# Reading the interface of a minibinder for a DUF5678 protein

The starting design is a 94-residue helical minibinder that rests mainly on its first and fifth helices against a bacterial DUF5678 domain-containing protein.

Target sequence: MAKEVERITVPQIDWDEFVEKAKAIYEQLKPQLLPQYKGWMIAIEPESGDYALGRTTTQARLALQQRHPGKVFFIMRVGYKAAGKL

Starting design: MSREERLEALFVNALSLYLDPDGSPSYEEAWSMIARFLRRLGASPSFIARVREVLRRLFRERRSREEIARSIFRLFREHGQYDNVAYFLVLLLQ

This is the structural model for those sequences.
Amino acid sequence: MAKEVERITVPQIDWDEFVEKAKAIYEQLKPQLLPQYKGWMIAIEPESGDYALGRTTTQARLALQQRHPGKVFFIMRVGYKAAGKL
Amino acid sequence: MSREERLEALFVNALSLYLDPDGSPSYEEAWSMIARFLRRLGASPSFIARVREVLRRLFRERRSREEIARSIFRLFREHGQYDNVAYFLVLLLQ
């Protein structure tokens, strides 16, 4: 292979704060989202409070990425508990 | 909850959503994504091969997406790749 693999720089993210902020934003949005968007994916940018919806994880993520390039998003299914004990 | 437990929860949540039946990727689609991220992380060829082997087996066995995500997370821990968990998570969530 002619090119070196370029290692990404990991942002210094406080993951507890990231999740807490995202969950607070989701709770504020939830009354507007249910029941019509139950089962949709939501991507949340916790610093701005912006979000995007999609039928798939990729759709929601890319819609929000266009508005917030380089940011990291919290992603979950509307109306369901997140996997992994979040 | 410890930082490690939080990272595991986020990893399992994020990866299981990508593997969710709603957009139900084939083994080839899932492997293509995972391999691309592993190469971007600078993962060794031996670790990449191990992840492929496990992923292929779990798809063949028709395991749930959450089970697959947990198994991949365990591979990162067991093969000295724990430092790369946060990098992989960032790639999934950007």

Binder helix 1 lies across target W15, V19, F74 and L86, while helix 5 meets target V10, W15 and the stretch from V72 to I75. All structures and effects on binding described here are computed predictions, not measurements.

## Helices 4 and 5

What does E66R/R70Q/L91I do? In binder helix 4, E66 grazes target A83 and G84, and R70 grazes target G84. L91, in helix 5, has no steady contact.

Result: The modelled interface deteriorates sharply, and the binder has no reliable placement. These faint contacts do not explain so large a loss.

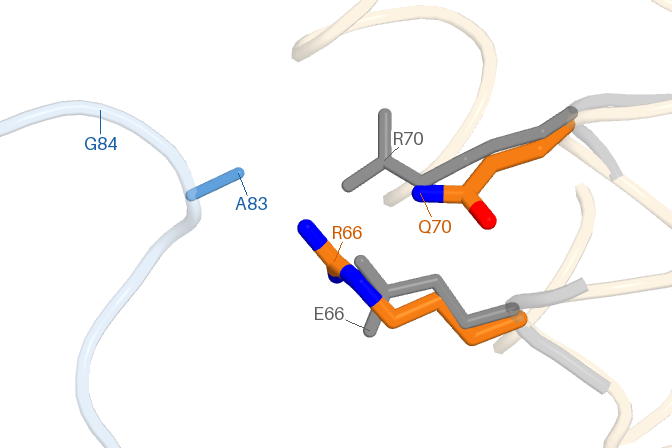
E66R and R70Q near target A83 and G84, with old side chains gray, new ones orange and target residues blue. Only one of the repeated predictions is pictured each time, with dashes for its possible hydrogen bonds; the text follows the consensus of the predictions, so the two can differ.

How does L92F fare, placing a ring where a helix 5 leucine only brushes target R61?

Result: There is a large deterioration in the modelled interface, leaving no dependable pose. The ring may be too bulky for the packing around helix 5.

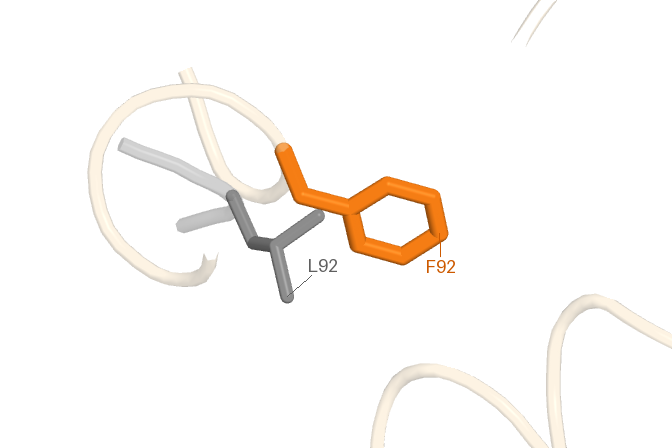
L92F, with no target residue close enough to be drawn.

What follows from L93N? This helix 5 leucine lies against target V72 and I75, and its backbone hydrogen-bonds to that of target F73.

Result: The modelled interface deteriorates. N93 keeps the backbone bond but loses the side-chain packing, and binder Y18 loses its hydrogen bond to target R61. A small polar amide probably covers this hydrophobic patch poorly.

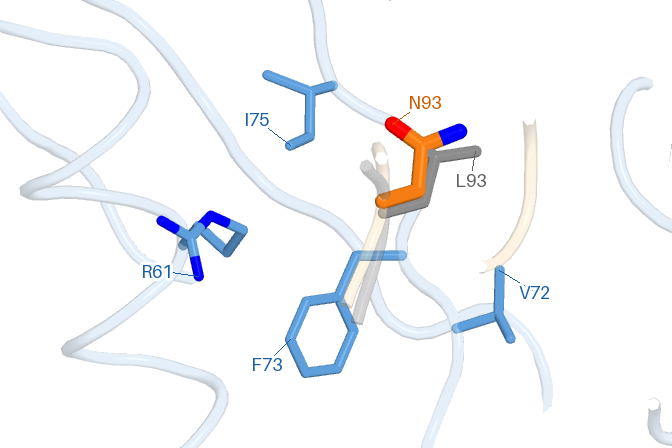
L93N with target R61, V72, F73 and I75.

## Helices 1 and 5 and their neighbors

What happens with A9L/R70Y/L89F? A9 in helix 1 sits against target G84 and L86, R70 skims target G84, and L89 in helix 5 leans on target W15.

Result: The modelled interface deteriorates greatly, and the binder's position becomes uncertain. Larger side chains at 9 or 89 could crowd the contact, though no mutation is tested alone.

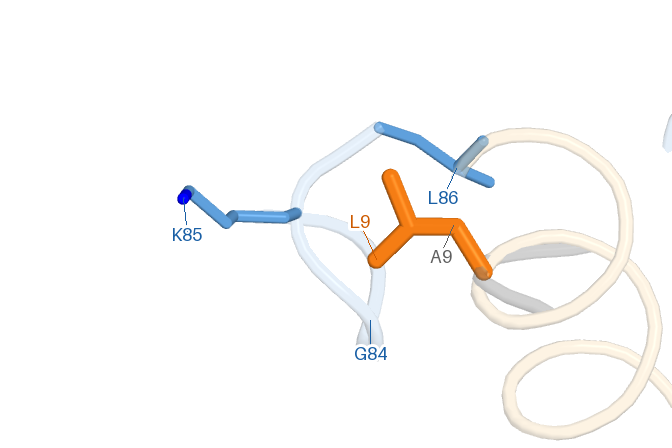
A9L laid onto the earlier design's pose, with target G84, K85 and L86.

How does N13G/N84D/Y87D compare? N13 in helix 1 touches target L86 and hydrogen-bonds to the backbone of target I75 and A83. In helix 5, N84 hydrogen-bonds to target R7, and Y87 covers target R7, I8 and V10.

Result: The modelled interface holds about level, and the variant is not kept. G13 makes no steady contact, but both aspartates form salt bridges with target R7, and D87 still meets target V10. Binder R40 gains a backbone bond to target I8, A9 leaves target L86, and L93 trades target I75 for W15. The gains may offset the losses.

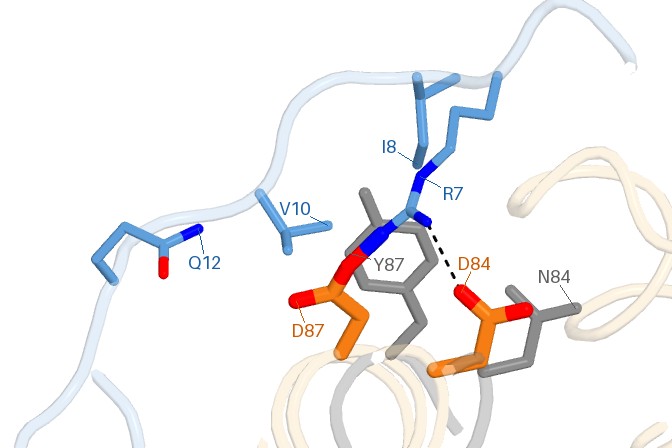
Y87D and N84D with target R7, I8, V10 and Q12.

What is the effect of L93E, which puts an acid in place of the leucine resting on target V72 and I75?

Result: The modelled interface deteriorates severely, with no trustworthy pose. Burying a charge on this nonpolar patch probably costs even more than burying neutral asparagine.

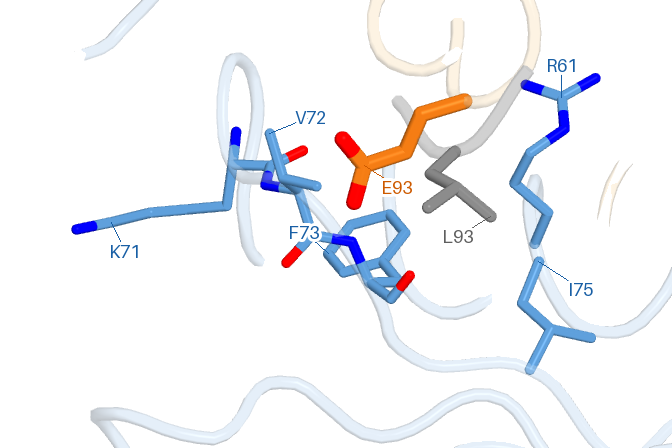
L93E laid onto the earlier design's pose, with target R61, K71, V72, F73 and I75.

## Helix 2 and the rim

What does R40M do to a helix 2 position that only just reaches target E6?

Result: The modelled interface is essentially unchanged. M40 grazes target I8, and the backbone of binder L41 gains a hydrogen bond to target R7. The arginine's charge seems dispensable, but the mutation is not carried forward.

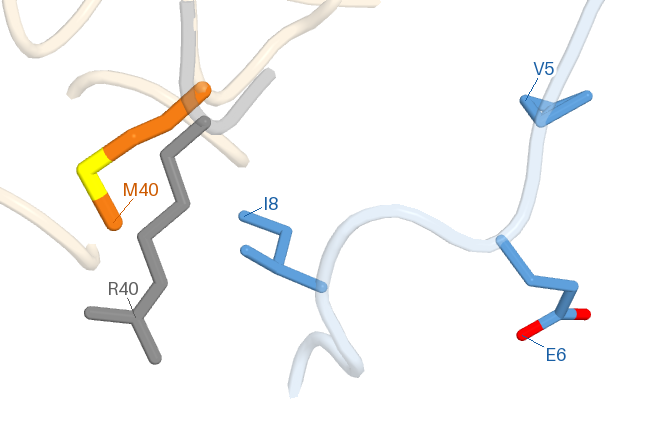
R40M with target V5, E6 and I8.

How does Y18W fare? This helix 1 tyrosine rests on target T57 and hydrogen-bonds to target R61.

Result: The modelled interface neither improves nor deteriorates appreciably, so tyrosine stays. W18 loses the hydrogen bond and only brushes target T57 and T58, suggesting that the tyrosine's contacts contribute little.

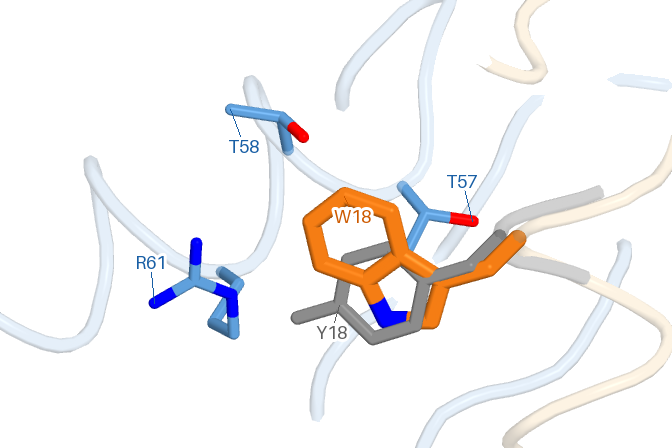
Y18W with target T57, T58 and R61.

What comes of D20N/R39L/L91Y? Binder loop residue D20 forms a salt bridge with target R77, while R39 in helix 2 and L91 in helix 5 have no lasting target contact.

Result: The modelled interface deteriorates steeply, and no clear pose emerges. Losing the salt bridge could matter, as could disturbing the binder's own fold.

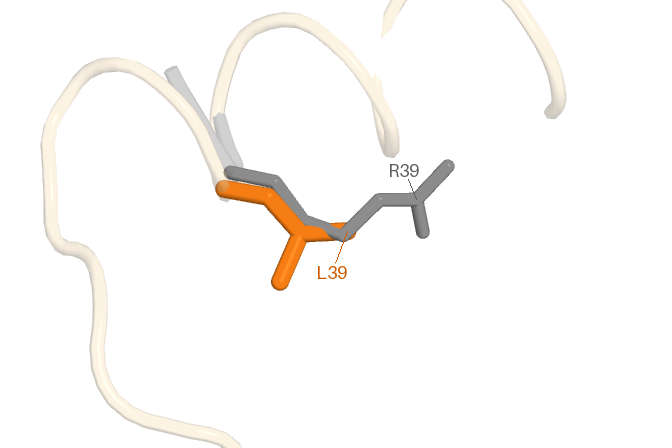
R39L laid onto the earlier design's pose, with no target residue close enough to be drawn.

## Around the binder's C-terminus

What does Q94M change? The binder's terminal glutamine uses its backbone to hydrogen-bond to target R61 and Q65.

Result: The modelled interface stays much the same, and glutamine is retained. M94 keeps the bond to target R61, loses that to Q65 and settles against target G70. Binder L41 gains a backbone bond to target R7. These exchanges may roughly cancel.

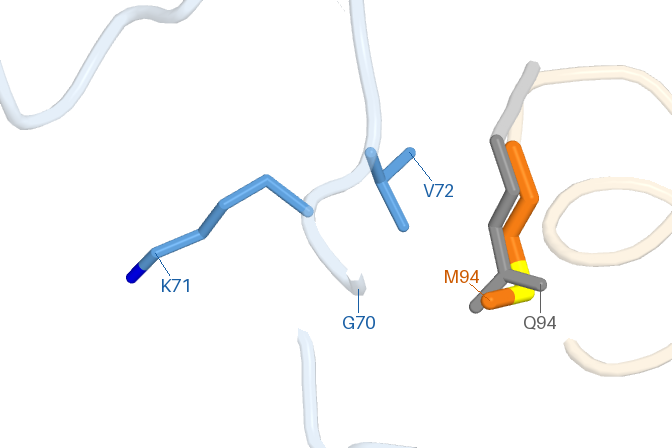
Q94M with target G70, K71 and V72.

How does R40M/L89H/L93V compare? R40 grazes target E6, L89 contacts target W15, and L93 covers target V72 and I75 beside its backbone bond to F73.

Result: A large deterioration leaves the modelled interface without a settled pose. Since R40M alone changes little, suspicion falls on the leucine replacements: histidine is more polar, and valine is shorter and less suited to a helix.

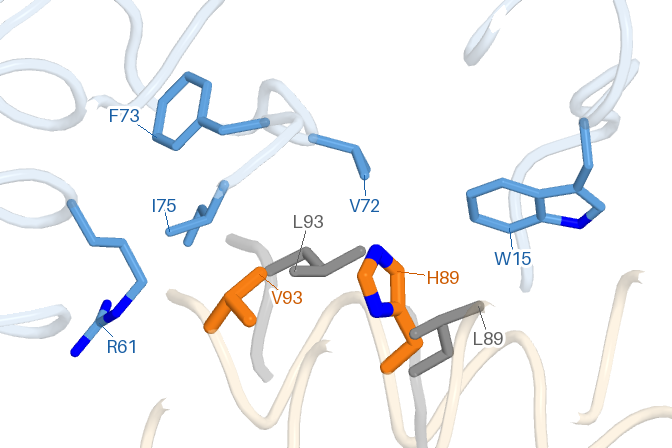
L93V and L89H laid onto the earlier design's pose, with target W15, R61, V72, F73 and I75.

## The middle of helix 1

What happens with L10F/N13V/Q94H? L10 nestles among target W15, V19, F74 and L86. N13 bonds to the backbone of target I75 and A83, and the Q94 backbone to target R61 and Q65.

Result: The modelled interface deteriorates heavily and the binder cannot be placed reliably, so the starting design remains the best design so far. Phenylalanine may overfill the leucine's site, and valine cannot make side-chain hydrogen bonds, but neither effect is isolated.

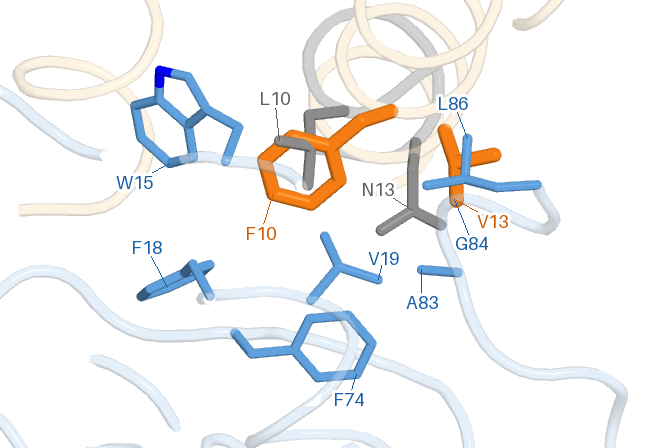
L10F and N13V with target W15, F18, V19, F74, A83, G84 and L86.

What does N13H do alone, replacing the amide that touches target L86 and bonds to the backbone of target I75 and A83?

Result: The modelled interface improves greatly, making this the best design so far. H13 keeps the bond to target I75 and fits against target F74, M76, A82 and L86. Its ring probably fills the site better while still satisfying a polar backbone group. Elsewhere, binder L93 trades target I75 for F18, L17 leaves target M41, and Q94 loses its bond to target Q65.

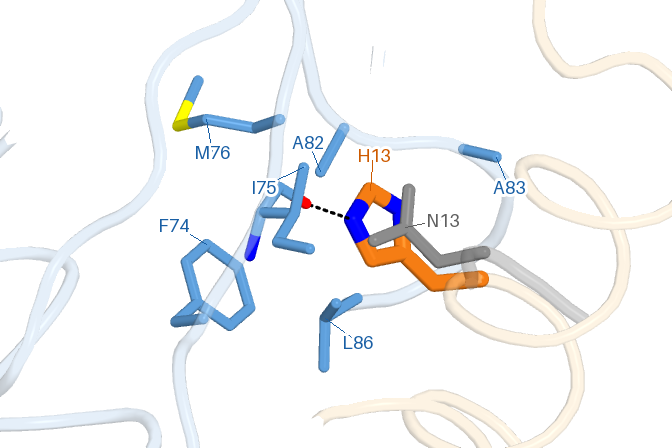
N13H with target F74, I75, M76, A82, A83 and L86.

With H13 in place, how does L10F/D22K/Q94D fare? L10 sits among target W15, V19, F74 and L86, loop residue D22 has no steady contact, and the Q94 backbone bonds to target R61.

Result: The modelled interface deteriorates drastically, with no credible pose. Both variants containing L10F fare this way, which suggests crowding at position 10, although both also alter Q94.

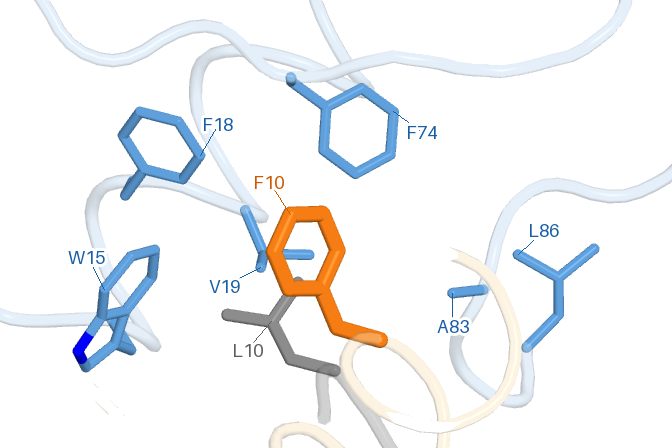
L10F with target W15, F18, V19, F74, A83 and L86.

## The start of helix 5 and the polar edge

What follows from A86G, which removes a helix 5 methyl group at a position in slight contact with target W15?

Result: The modelled interface improves, and A86G joins N13H in the best design so far. G86 still only grazes target W15, so the contacts do not explain the gain.

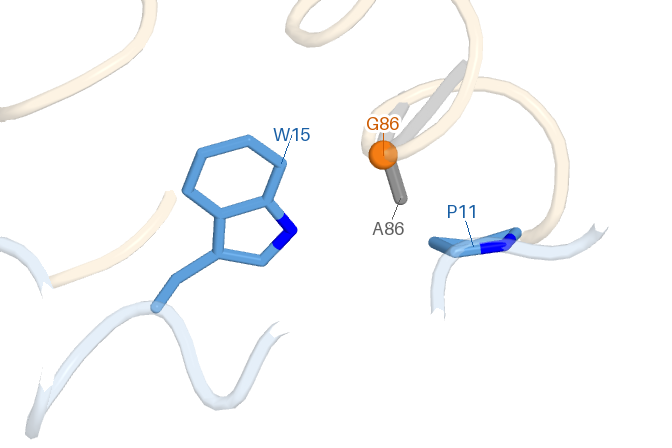
A86G with target P11 and W15.

What is the effect of Y18E/R40Q/Y87A? At this stage, Y18 only brushes target R61, R40 skims target E6, R7 and I8, and Y87 rests on target V10.

Result: All three mutations are carried forward, because the modelled interface improves. E18 forms a salt bridge with target R61, Q40 grazes target I8, and A87 still meets target V10. Binder V90 gains contact with target P11, and Q94 regains its backbone bond to target Q65. Charge pairing and a closer fit of helix 5 may both help, but the credit cannot be divided.

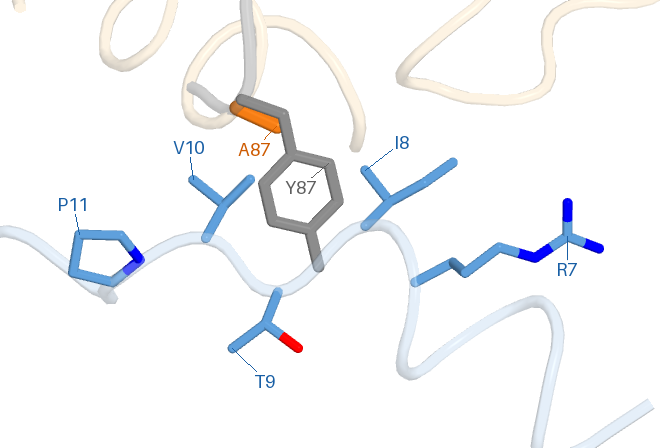
Y87A with target R7, I8, T9, V10 and P11.

How does R3K/P21D/D22R compare? R3 in helix 1 lightly touches target D16. In the following loop, P21 has no steady contact and D22 lies against target T56.

Result: The modelled interface shows no real change, and the variant is set aside. K3 forms a salt bridge with target D16, while D21 contacts target T56 and T57 and hydrogen-bonds to the latter's backbone and side chain. R22 has no steady partner. The new polar contacts may do little more than replace bonds to water.

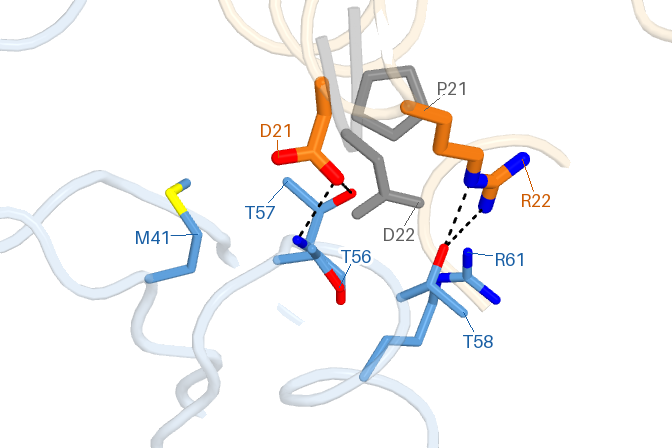
P21D and D22R with target M41, T56, T57, T58 and R61.

## The whole interface

The best design overall carries N13H/Y18E/R40Q/A86G/Y87A. Its modelled interface is greatly improved over the start and is predicted with confidence.

Final design: MSREERLEALFVHALSLELDPDGSPSYEEAWSMIARFLRQLGASPSFIARVREVLRRLFRERRSREEIARSIFRLFREHGQYDNVGAFLVLLLQ

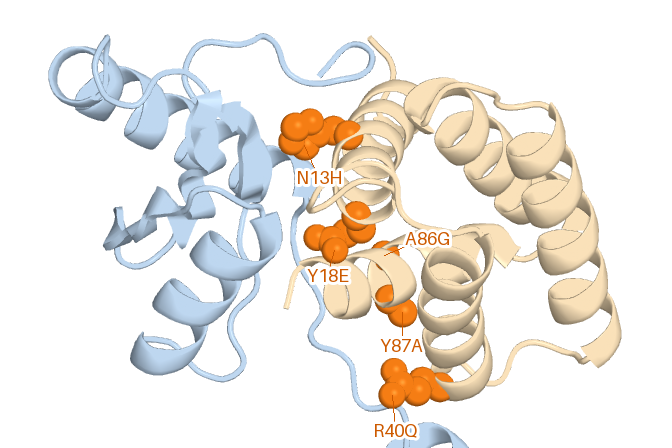
The final complex, with the target pale blue, the binder pale orange and side chains that differ from the start as orange spheres.

The predictions favor a hydrophobic core around target W15, supplied by binder L7, L10, L89, V90 and L93. Position 93 does best with leucine, which adds nonpolar packing to a backbone bond with target F73. At position 13 they favor histidine, whose ring lies against target F74, M76, A82 and L86 while hydrogen-bonding to the target's backbone.

Around this core, glycine is favored at binder position 86. Alanine at 87, glutamine at 40 and a glutamate at 18 facing target R61 are supported only as a group. Positions 18 and 40 tolerate some variety, and extra polar contacts at the rim do not necessarily raise predicted affinity.

The predictions argue most directly against polar or acidic side chains at binder position 93 and phenylalanine at 92. Less certainly, because the evidence comes from combined mutations, they also argue against added bulk at 9 and 10 and against replacing the leucines at 89 and 91.